# Nanobody substitutions against a thioesterase domain

A methionine on one of the target's helices lies at the heart of this site, its flexible, oily side chain surrounded by the nanobody's loops. The target is a thioesterase domain-containing protein from leotiomyceta.

Target sequence: MRESIRLISATGPPSNQKVSCVFELTVTPNFSNRMGNMHGGAVALVFDMATTMCQAPVARQNYWEFGGVSRTLTVTYLRPVRMGMTIEIRCEVLQIGARLATIRGEFWDKADGRLLSVCEHNKVSIQFTGKAAL

Starting nanobody: QVQLQESGGGLVQPGGSLRLSCAASGSTFNIEYMGWYRQVPGKERELVATISRVGITIFADSARGRFTISRGNAKNTVYLQMNNLKPEDTAVYYCWSYSRGRYSENTWGQGTQVTVSS

The two are predicted to dock like this:
């Protein structure tokens, strides 16, 4: 597979900065169906990767230390993502606390600035990995 | 759950190459993503490269064209080939994995130092 996604920027947590990332992808045939459109499943996979990468660095002792479970990953397909497009994948942690996180993802056509797809990824943290001896 | 063991770090001259390896053990069959982050003292960890179970990659802009990422045949080992190294690549490099199963989990390695200096 020759496809790669490029991280353009990332911002870190707290004080007055939001946790966000911008990635770039040029869509190749490996992502596309016979009609030249990015598969809906590939769109969802790229959103899952990008939103996960955006949120992952917040982990520290007693705070998302063991990650979480995806409660939902919802994708809304607004316009076709065509083979040969260069898209921006914009991710932002909209809300995060000790137990819940909501991450937004968006695909934007870099050439004309049109919104192509959106994603909401809701995660629930695992405070403990399981059984202490209790 | 998942344990990660990095190797391959060290001291190298500018323009040189290093290959980092990370082997995952434990509950590895649910690993979705493996990759590398790096950290310079006083800064946040930053993504270097990640590869999915199906081979889709993400690269930081600073690494594109110089670094490649791959997974071994069993998908439990990740490699980062770093070519044309620059002093700005000096950092601790952490292996990272994200697994899904009965619960999702981020796992970090302990890190391996890469130092690029003349």
């Amino acid at each position: 597979m020759r496809e790669s996604i490029r991280l353009i920027s990332a911002t870190g947590p707290p004080s007055n900065q939001k946790v966000s990332c911008v990635f770039e992808l040029t869509v190749t045939p490996n992502f596309s169906n016979r009609m030249g459109n990015m598969h809906g499943g590939a769109v969802a996979l790229v959103f899952d990767m990008a939103t996960t990468m955006c949120q992952a660095p917040v982990a520290r002792q007693n705070y998302w230390e063991f990650g979480g479970v995806s409660r939902t990953l919802t994708v809304t397909y607004l316009r076709p993502v065509r083979m040969g497009m260069t898209i921006e994948i914009r991710c932002e942690v909209l809300q995060i606390g000790a137990r819940l996180a909501t991450i937004r993802g968006e695909f934007w056509d870099k050439a004309d600035g049109r919104l192509l797809s959106v994603c909401e990824h809701n995660k629930v943290s695992i405070q403990f990995t399981g059984k202490a001896a209790l | 759950q998942v344990q990660l063991q990095e190797s391959g770090g060290g001291l190298v001259q500018p323009g040189g190459s290093l290959r980092l390896s990370c082997a995952a053990s434990g509950s590895t069959f649910n690993i979705e993503y493996m990759g590398w982050y790096r950290q310079v003292p006083g800064k946040e960890r930053e993504l270097v490269a990640t590869i999915s179970r199906v081979g889709i990659t993400i690269f930081a802009d600073s690494a594109r064209g110089r670094f490649t990422i791959s997974r071994g045949n069993a998908k439990n080992t990740v490699y980062l080939q770093m070519n044309n190294l620059k002093p700005e690549d000096t950092a601790v490099y952490y292996c990272w994995s994200y697994s899904r199963g009965r619960y999702s989990e981020n796992t970090w390695g302990q890190g391996t130092q890469v130092t690029v200096s003349s």

Every structure here is modelled, and every statement about binding comes from a computed assessment of the interface, not an experiment. Residues are numbered sequentially along each chain, without an antibody numbering scheme.

The methionine is Met49. The nanobody's CDR2 lies against it and pairs with the target strand carrying Ile5 and Leu7, while CDR3 reaches the target's Asp48 and Thr52. Each variant is made from and compared with the reference, the best design so far.

## V54L and F59S

In CDR2, Val54 has no lasting target contact, and Phe59 forms backbone hydrogen bonds with the target's Ile5 and Leu7. What follows from enlarging one and shrinking the other?

Predicted binding is about the same, and neither substitution is kept. Leu54 also finds no steady partner. Ser59 preserves the bonds, which need no aromatic ring.

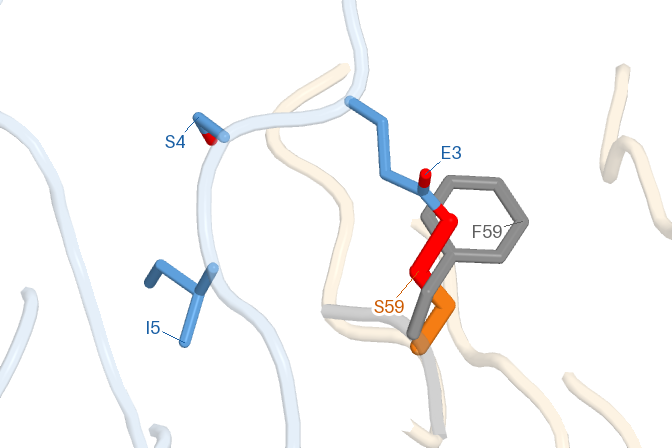
F59S near the target's Glu3, Ser4 and Ile5, with the old side chain gray, the new one orange and target residues blue. Here and below, any dashes link polar atoms that lie close in one sampled model; some don't hold up in repeat predictions, and the text doesn't count them.

## I58M and Y98M

CDR2's Ile58 packs against the target's Ile5, Phe23 and Met49, and CDR3's Tyr98 rests on its Thr52. How do methionines compare?

Predicted affinity hardly moves, so the reference stands. Met58 keeps the hydrophobic contacts and adds the target's Met53, while Met98 only grazes Asp48 and Thr52. Small opposing effects may cancel.

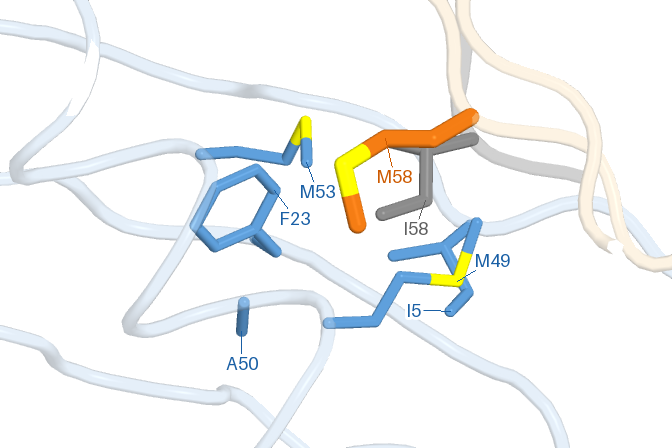
I58M among the target's Ile5, Phe23, Met49 and Met53.

## S52T and F59L

The binder's Ser52, in CDR2, has no steady contact, while Phe59 pairs with the target strand. What do threonine and leucine do here?

The modelled interface is essentially unchanged, and both are set aside. The new threonine touches the target's Met49 without evident benefit. Leu59 retains the backbone bonds, again suggesting a tolerant position.

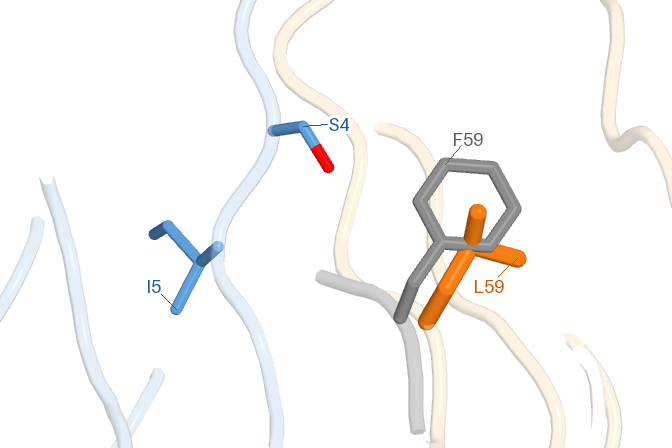
F59L beside the target's Ser4 and Ile5.

## Y103V and N106H

In CDR3, Tyr103 only brushes the target's Val69, and Asn106 its Phe66 and Gly67. What happens with valine and histidine?

Predicted binding is stronger, and this variant becomes the reference. Val103 packs against the target's Ile126. His106 settles against its Ala56, Phe66 and Gly67, with a backbone hydrogen bond to Phe66. Closer packing probably helps, though neither substitution can be credited alone.

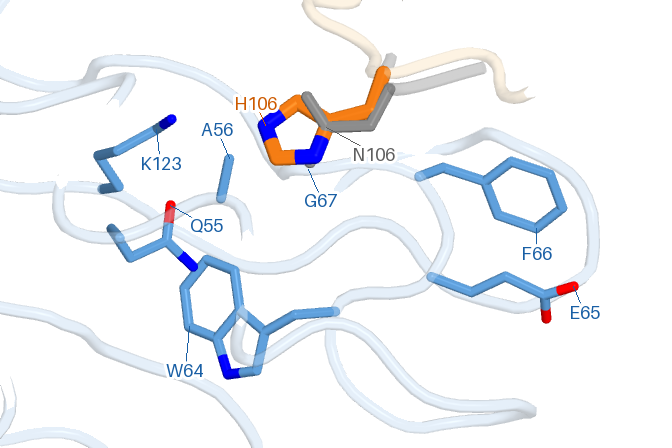
N106H near the target's Ala56, Phe66, Gly67 and Lys123.

## S52G and I56V

In this reference, CDR2's Ser52 touches the target's Met49, and Ile56 meets its Ile5, Phe31, Leu45 and Met49. What is the effect of trimming both?

By the model, the variant is about as likely to bind, and it is not adopted. Gly52 loses its contact, and Val56 reaches only the target's Glu3 and Met49. The contacts do not explain why thinner packing costs so little.

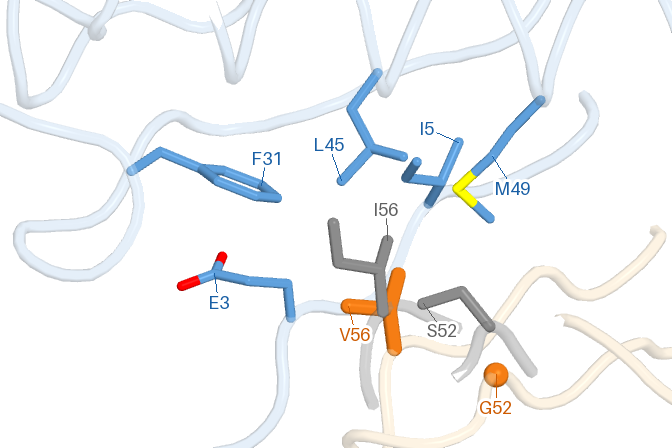
I56V and S52G with the target's Glu3, Ile5, Phe31, Leu45 and Met49.

## Y33N and T50L

CDR1's Tyr33 hydrogen-bonds to the target's Asp48 and the backbone of Met49, and packs against that methionine. CDR2's Thr50 touches the target's Met53. How do asparagine and leucine fare?

The predicted loss is large, and the reference stays. The model cannot place this variant reliably, so its contacts are unknown. Asparagine may lack tyrosine's reach, or leucine may crowd the helix.

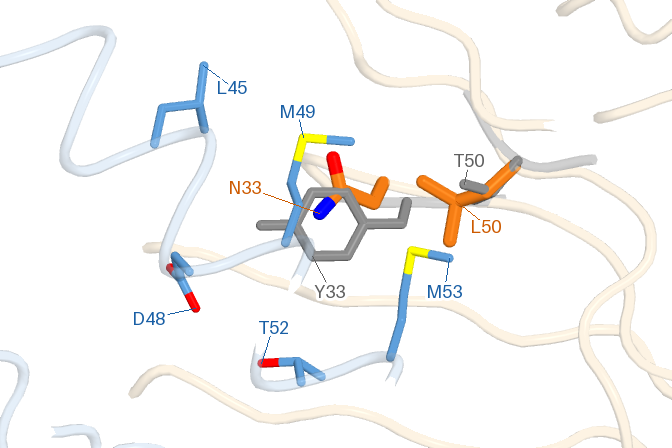
Y33N and T50L by the target's Asp48, Met49 and Met53.

## T50W and I56F

Thr50 sits against the target's Met53, and Ile56 against the hydrophobic patch around its Phe31. What do aromatic rings bring?

Predicted affinity decreases sharply, and both are discarded. No trustworthy pose emerges. Excess bulk is a plausible cause, at either position or both.

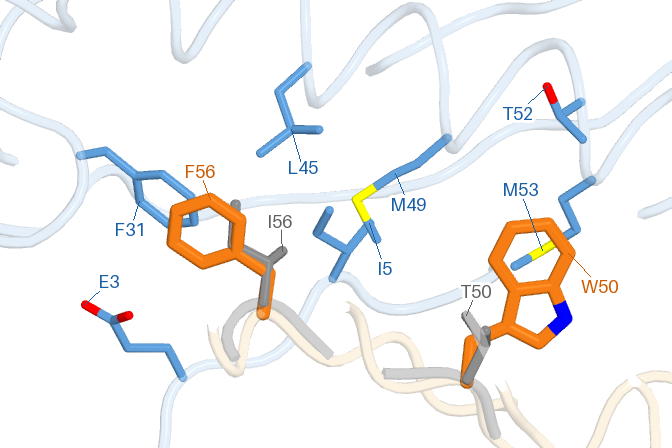
I56F and T50W near the target's Ile5, Phe31, Met49 and Met53.

## S52A and T57E

The binder's Ser52 touches the target's Met49, and its Thr57 pairs through the backbone with the target's Ile5. What comes of dropping a hydroxyl and adding a charge in CDR2?

The modelled interface improves, and both substitutions enter the reference. Ala52 keeps the Met49 contact. Glu57 holds the Ile5 pairing, extends it to the target's Glu3 and forms a salt bridge with Arg2. The longer pairing, the bridge or the less polar alanine could each contribute.

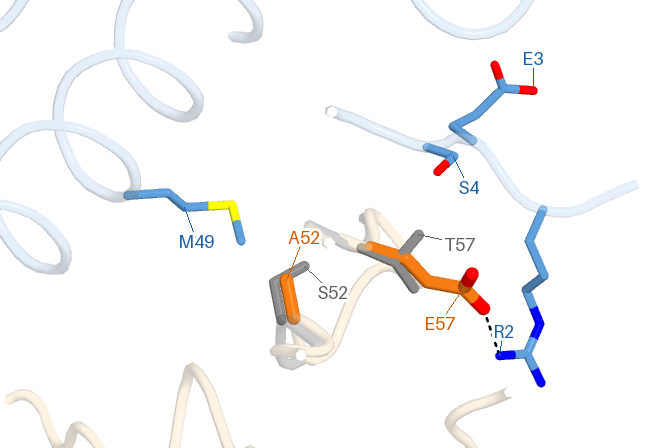
T57E and S52A with the target's Arg2, Glu3, Ser4 and Met49.

## T50W and Y98Q

The binder's Thr50 and Tyr98 rest on neighboring target helix residues, Met53 and Thr52. What if they become tryptophan and glutamine?

The variant is far less likely to bind, by the model, and is dropped. Trp50 touches the target's Met49, Thr52 and Met53, and Gln98 still meets Thr52. However, the binder's Trp96 leaves Met53, and its Asp61 loses a backbone bond to Leu7. Tryptophan may wedge the surfaces apart, consistent with the earlier losses involving larger residues at 50.

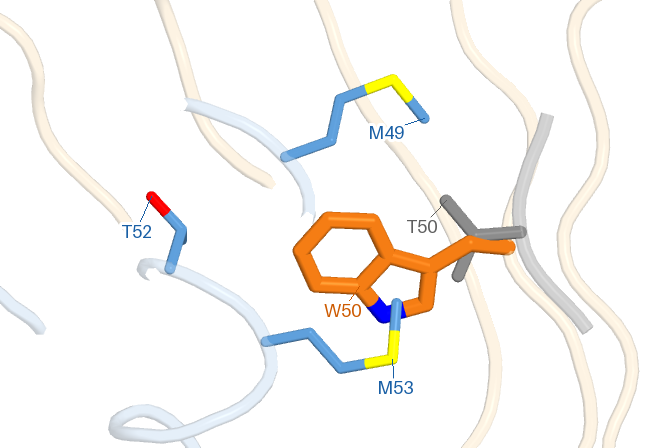
T50W against the target's Met49, Thr52 and Met53.

## G55L and I58D

CDR2's Gly55 skims the target's Arg2 and Glu3, while Ile58 nestles among its Ile5, Phe23, Met49 and Met53. How are leucine and aspartate received?

Predicted binding is much weaker, with no dependable pose, and the reference is retained. Burying a charge at 58 is probably costly, whereas methionine was tolerated. Replacing glycine could also strain the loop.

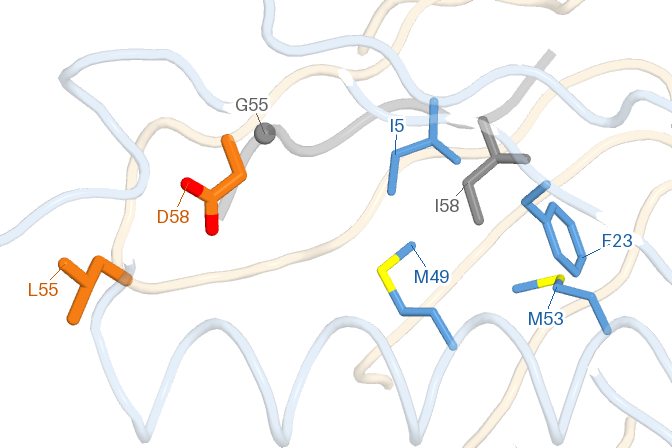
I58D and G55L, laid onto the earlier design's pose, near the target's Ile5, Phe23, Met49 and Met53.

## E57Y and H106P

The binder's Glu57 bridges to the target's Arg2 and pairs with Glu3 and Ile5. His106 lies against the target's Ala56, Phe66 and Gly67. Where do tyrosine and proline lead?

Predicted affinity stays about level, and neither is carried forward. The nanobody adopts a different pose, with Tyr57 on the target's Leu7 and Pro106 on its Phe66 and Phe128. The tie therefore says little about these residues in the original pose.

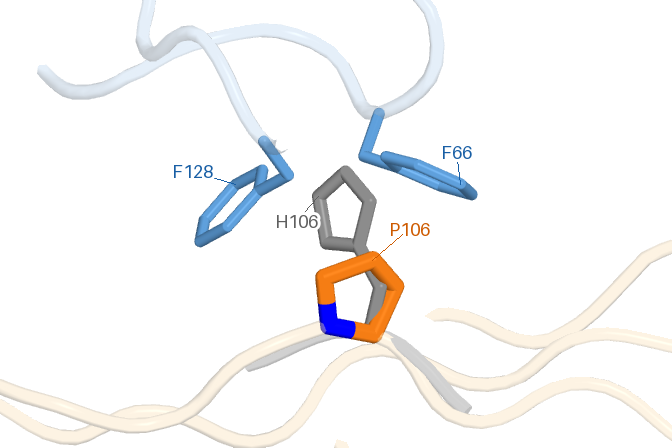
H106P near the target's Phe66 and Phe128, with the old binder laid onto the new pose.

## I56L and E57T

Ile56 contacts the target's Ile5, Phe31, Leu45 and Met49, and Glu57 has its strand pairing and Arg2 salt bridge. What results from an isomer at 56 and a return to threonine at 57?

This is a predicted gain, and the variant is the new reference. Leu56 keeps the hydrophobic contacts and adds the target's Glu3. Thr57 gives up the bridge but preserves the pairing, adding hydrogen bonds to the target's Ser4 and the Glu3 backbone. A closer fit along the strand may be responsible, and the bridge appears dispensable.

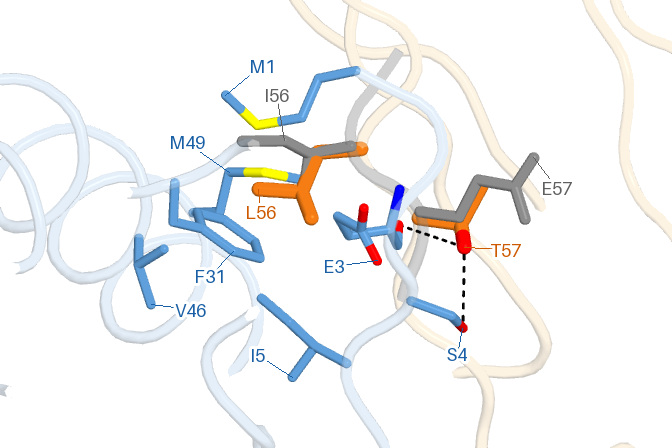
I56L and E57T with the target's Glu3, Ser4, Ile5, Phe31 and Met49.

## L56F and F59L

Leu56 touches the target's Glu3, Ile5, Phe31, Leu45 and Met49, and Phe59 pairs with the strand. What does exchanging their side chains do?

The modelled interface deteriorates badly, so the exchange is rejected. Leu59 keeps its bonds, but Phe56 loses the target's Glu3 and Leu45, and neighboring Thr57 loses its bonds to Glu3. Since F59L was tolerated earlier, the ring at 56 is the likelier cause.

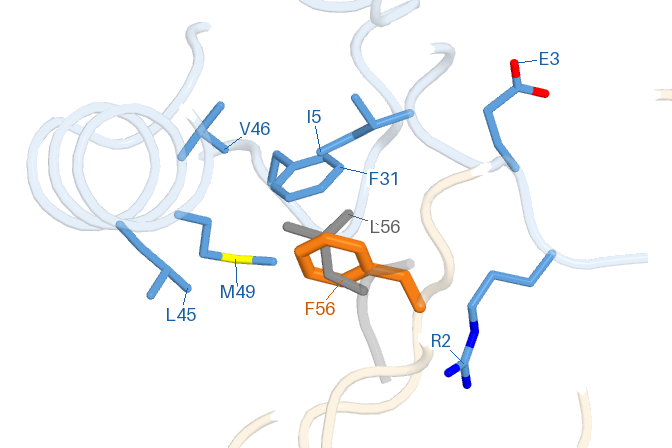
L56F near the target's Glu3, Ile5, Phe31, Leu45 and Met49.

## E105M and H106R

In this reference, CDR3's Glu105 forms backbone bonds with the target's Phe66 and Gly68, packs against Val69, hydrogen-bonds to Ser70 and makes a salt bridge with Lys123. His106 packs around the target's Phe66 and also bonds to Lys123. How do methionine and arginine compare?

A large predicted loss leaves the reference in place. Met105 touches only the target's Phe128. Arg106 bonds to the backbones of the target's Ala56 and Phe66 but loses the packing, and the binder's framework residues Tyr37 and Glu44 disengage. Removing an acid and adding a base near Lys123 probably unsettles the polar network.

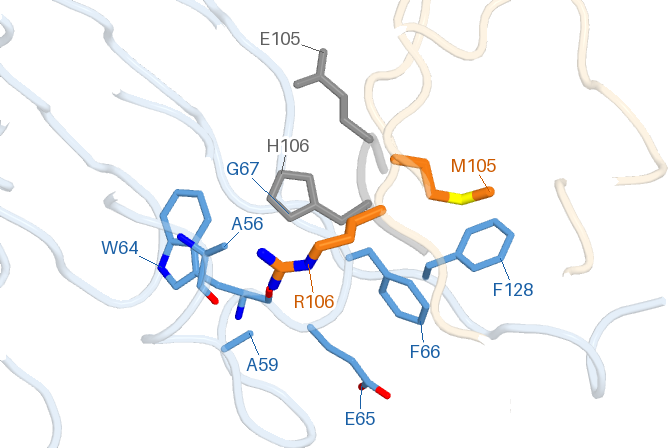
H106R and E105M near the target's Ala56, Phe66, Gly67 and Phe128.

## L56F and G101N

Leu56 occupies the patch by the target's Phe31, while CDR3's Gly101 only grazes its Val69. What happens when both grow?

Predicted binding is far weaker, and neither is kept. Asn101 remains peripheral. Phe56 loses the target's Glu3 and Ile5, and the binder's Thr57 loses Ser4. Every variant with Phe56 has fared poorly, suggesting that the ring disturbs the adjacent strand contacts.

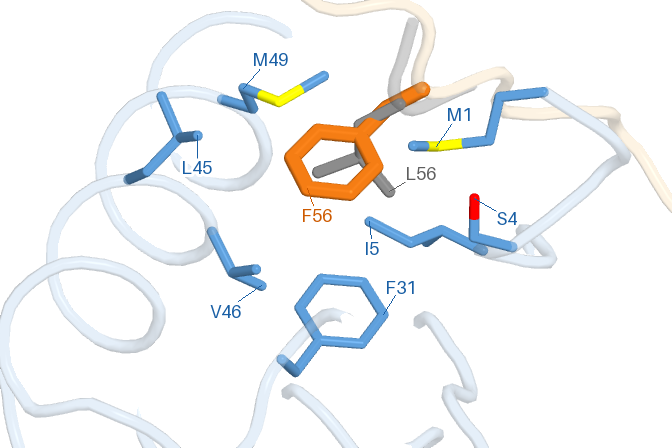
L56F among the target's Ser4, Ile5, Phe31, Leu45 and Met49.

## L56K and E105Q

Leu56 covers the target's hydrophobic patch, and Glu105 engages its Ser70 and Lys123. What follows from adding a charge at one and removing it at the other?

Predicted affinity decreases steeply, and the reference holds. Lys56 touches only the target's Ser4 and Phe31. Gln105 packs against its Val69 and Ile126 without the polar bonds, and the binder's Tyr33 loses its bond to Asp48. Either an uncovered patch or the missing salt bridge could account for this.

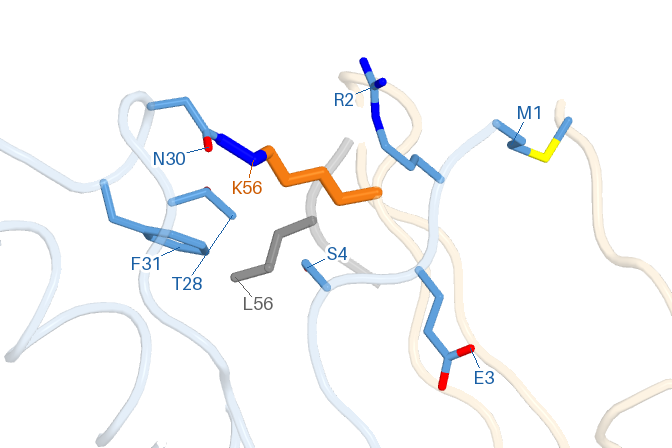
L56K near the target's Glu3, Ser4 and Phe31.

## R100E and G101S

CDR3's Arg100 forms a salt bridge with the target's Asp48, and Gly101 brushes its Val69. What do glutamate and serine change?

By the model, this variant is much less likely to bind, and it is not adopted. Glu100 puts a negative charge beside Asp48, while Ser101 stays marginal. The binder's Glu105 also loses its bridge to Lys123. Repulsion is the likeliest explanation, although the serine is not tested alone.

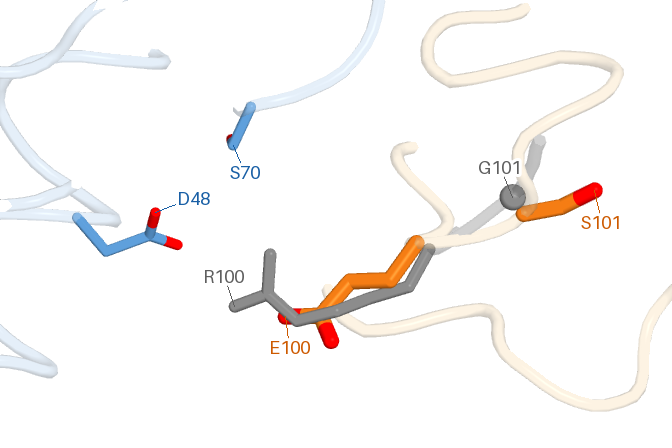
R100E and G101S by the target's Asp48 and Ser70.

## What this target wants

The best design is the reference established by I56L and E57T. It differs from the start by S52A, I56L, Y103V and N106H. Its predicted binding is far stronger, and its interface is modelled with confidence.

Final nanobody: QVQLQESGGGLVQPGGSLRLSCAASGSTFNIEYMGWYRQVPGKERELVATIARVGLTIFADSARGRFTISRGNAKNTVYLQMNNLKPEDTAVYYCWSYSRGRVSEHTWGQGTQVTVSS

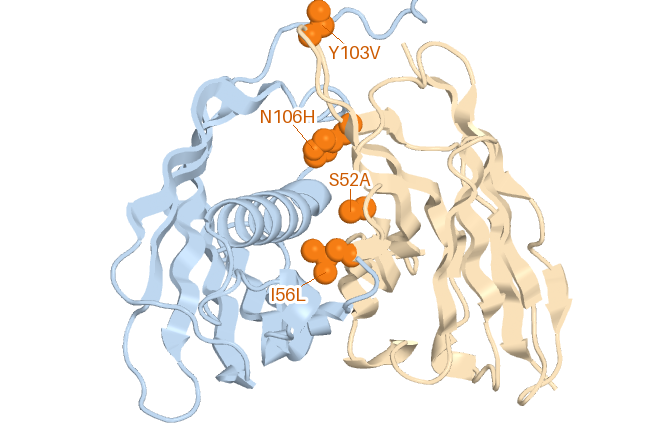
The final complex, with the target pale blue, the binder pale orange and side chains that differ from the start as orange spheres.

The predictions favor a CDR2 that pairs with the target strand from Glu3 to Leu7 and covers the patch around Met49 with aliphatic side chains: leucine at binder position 56, and isoleucine or methionine at 58. Small residues suit 50 and 52, and threonine suits 57. Position 59 works through its backbone and appears tolerant.

They also favor keeping the binder's Tyr33 and Arg100 facing the target's Asp48, and its Glu105 facing Ser70 and Lys123. Histidine at 106, together with valine at 103, supplies nearby packing.

The predictions disfavor bulk at 50, an aromatic ring at 56, charge at 56 or 58, an acid at 100 and loss of the acid at 105. Because the substitutions all come in pairs, these position-by-position preferences remain inferences.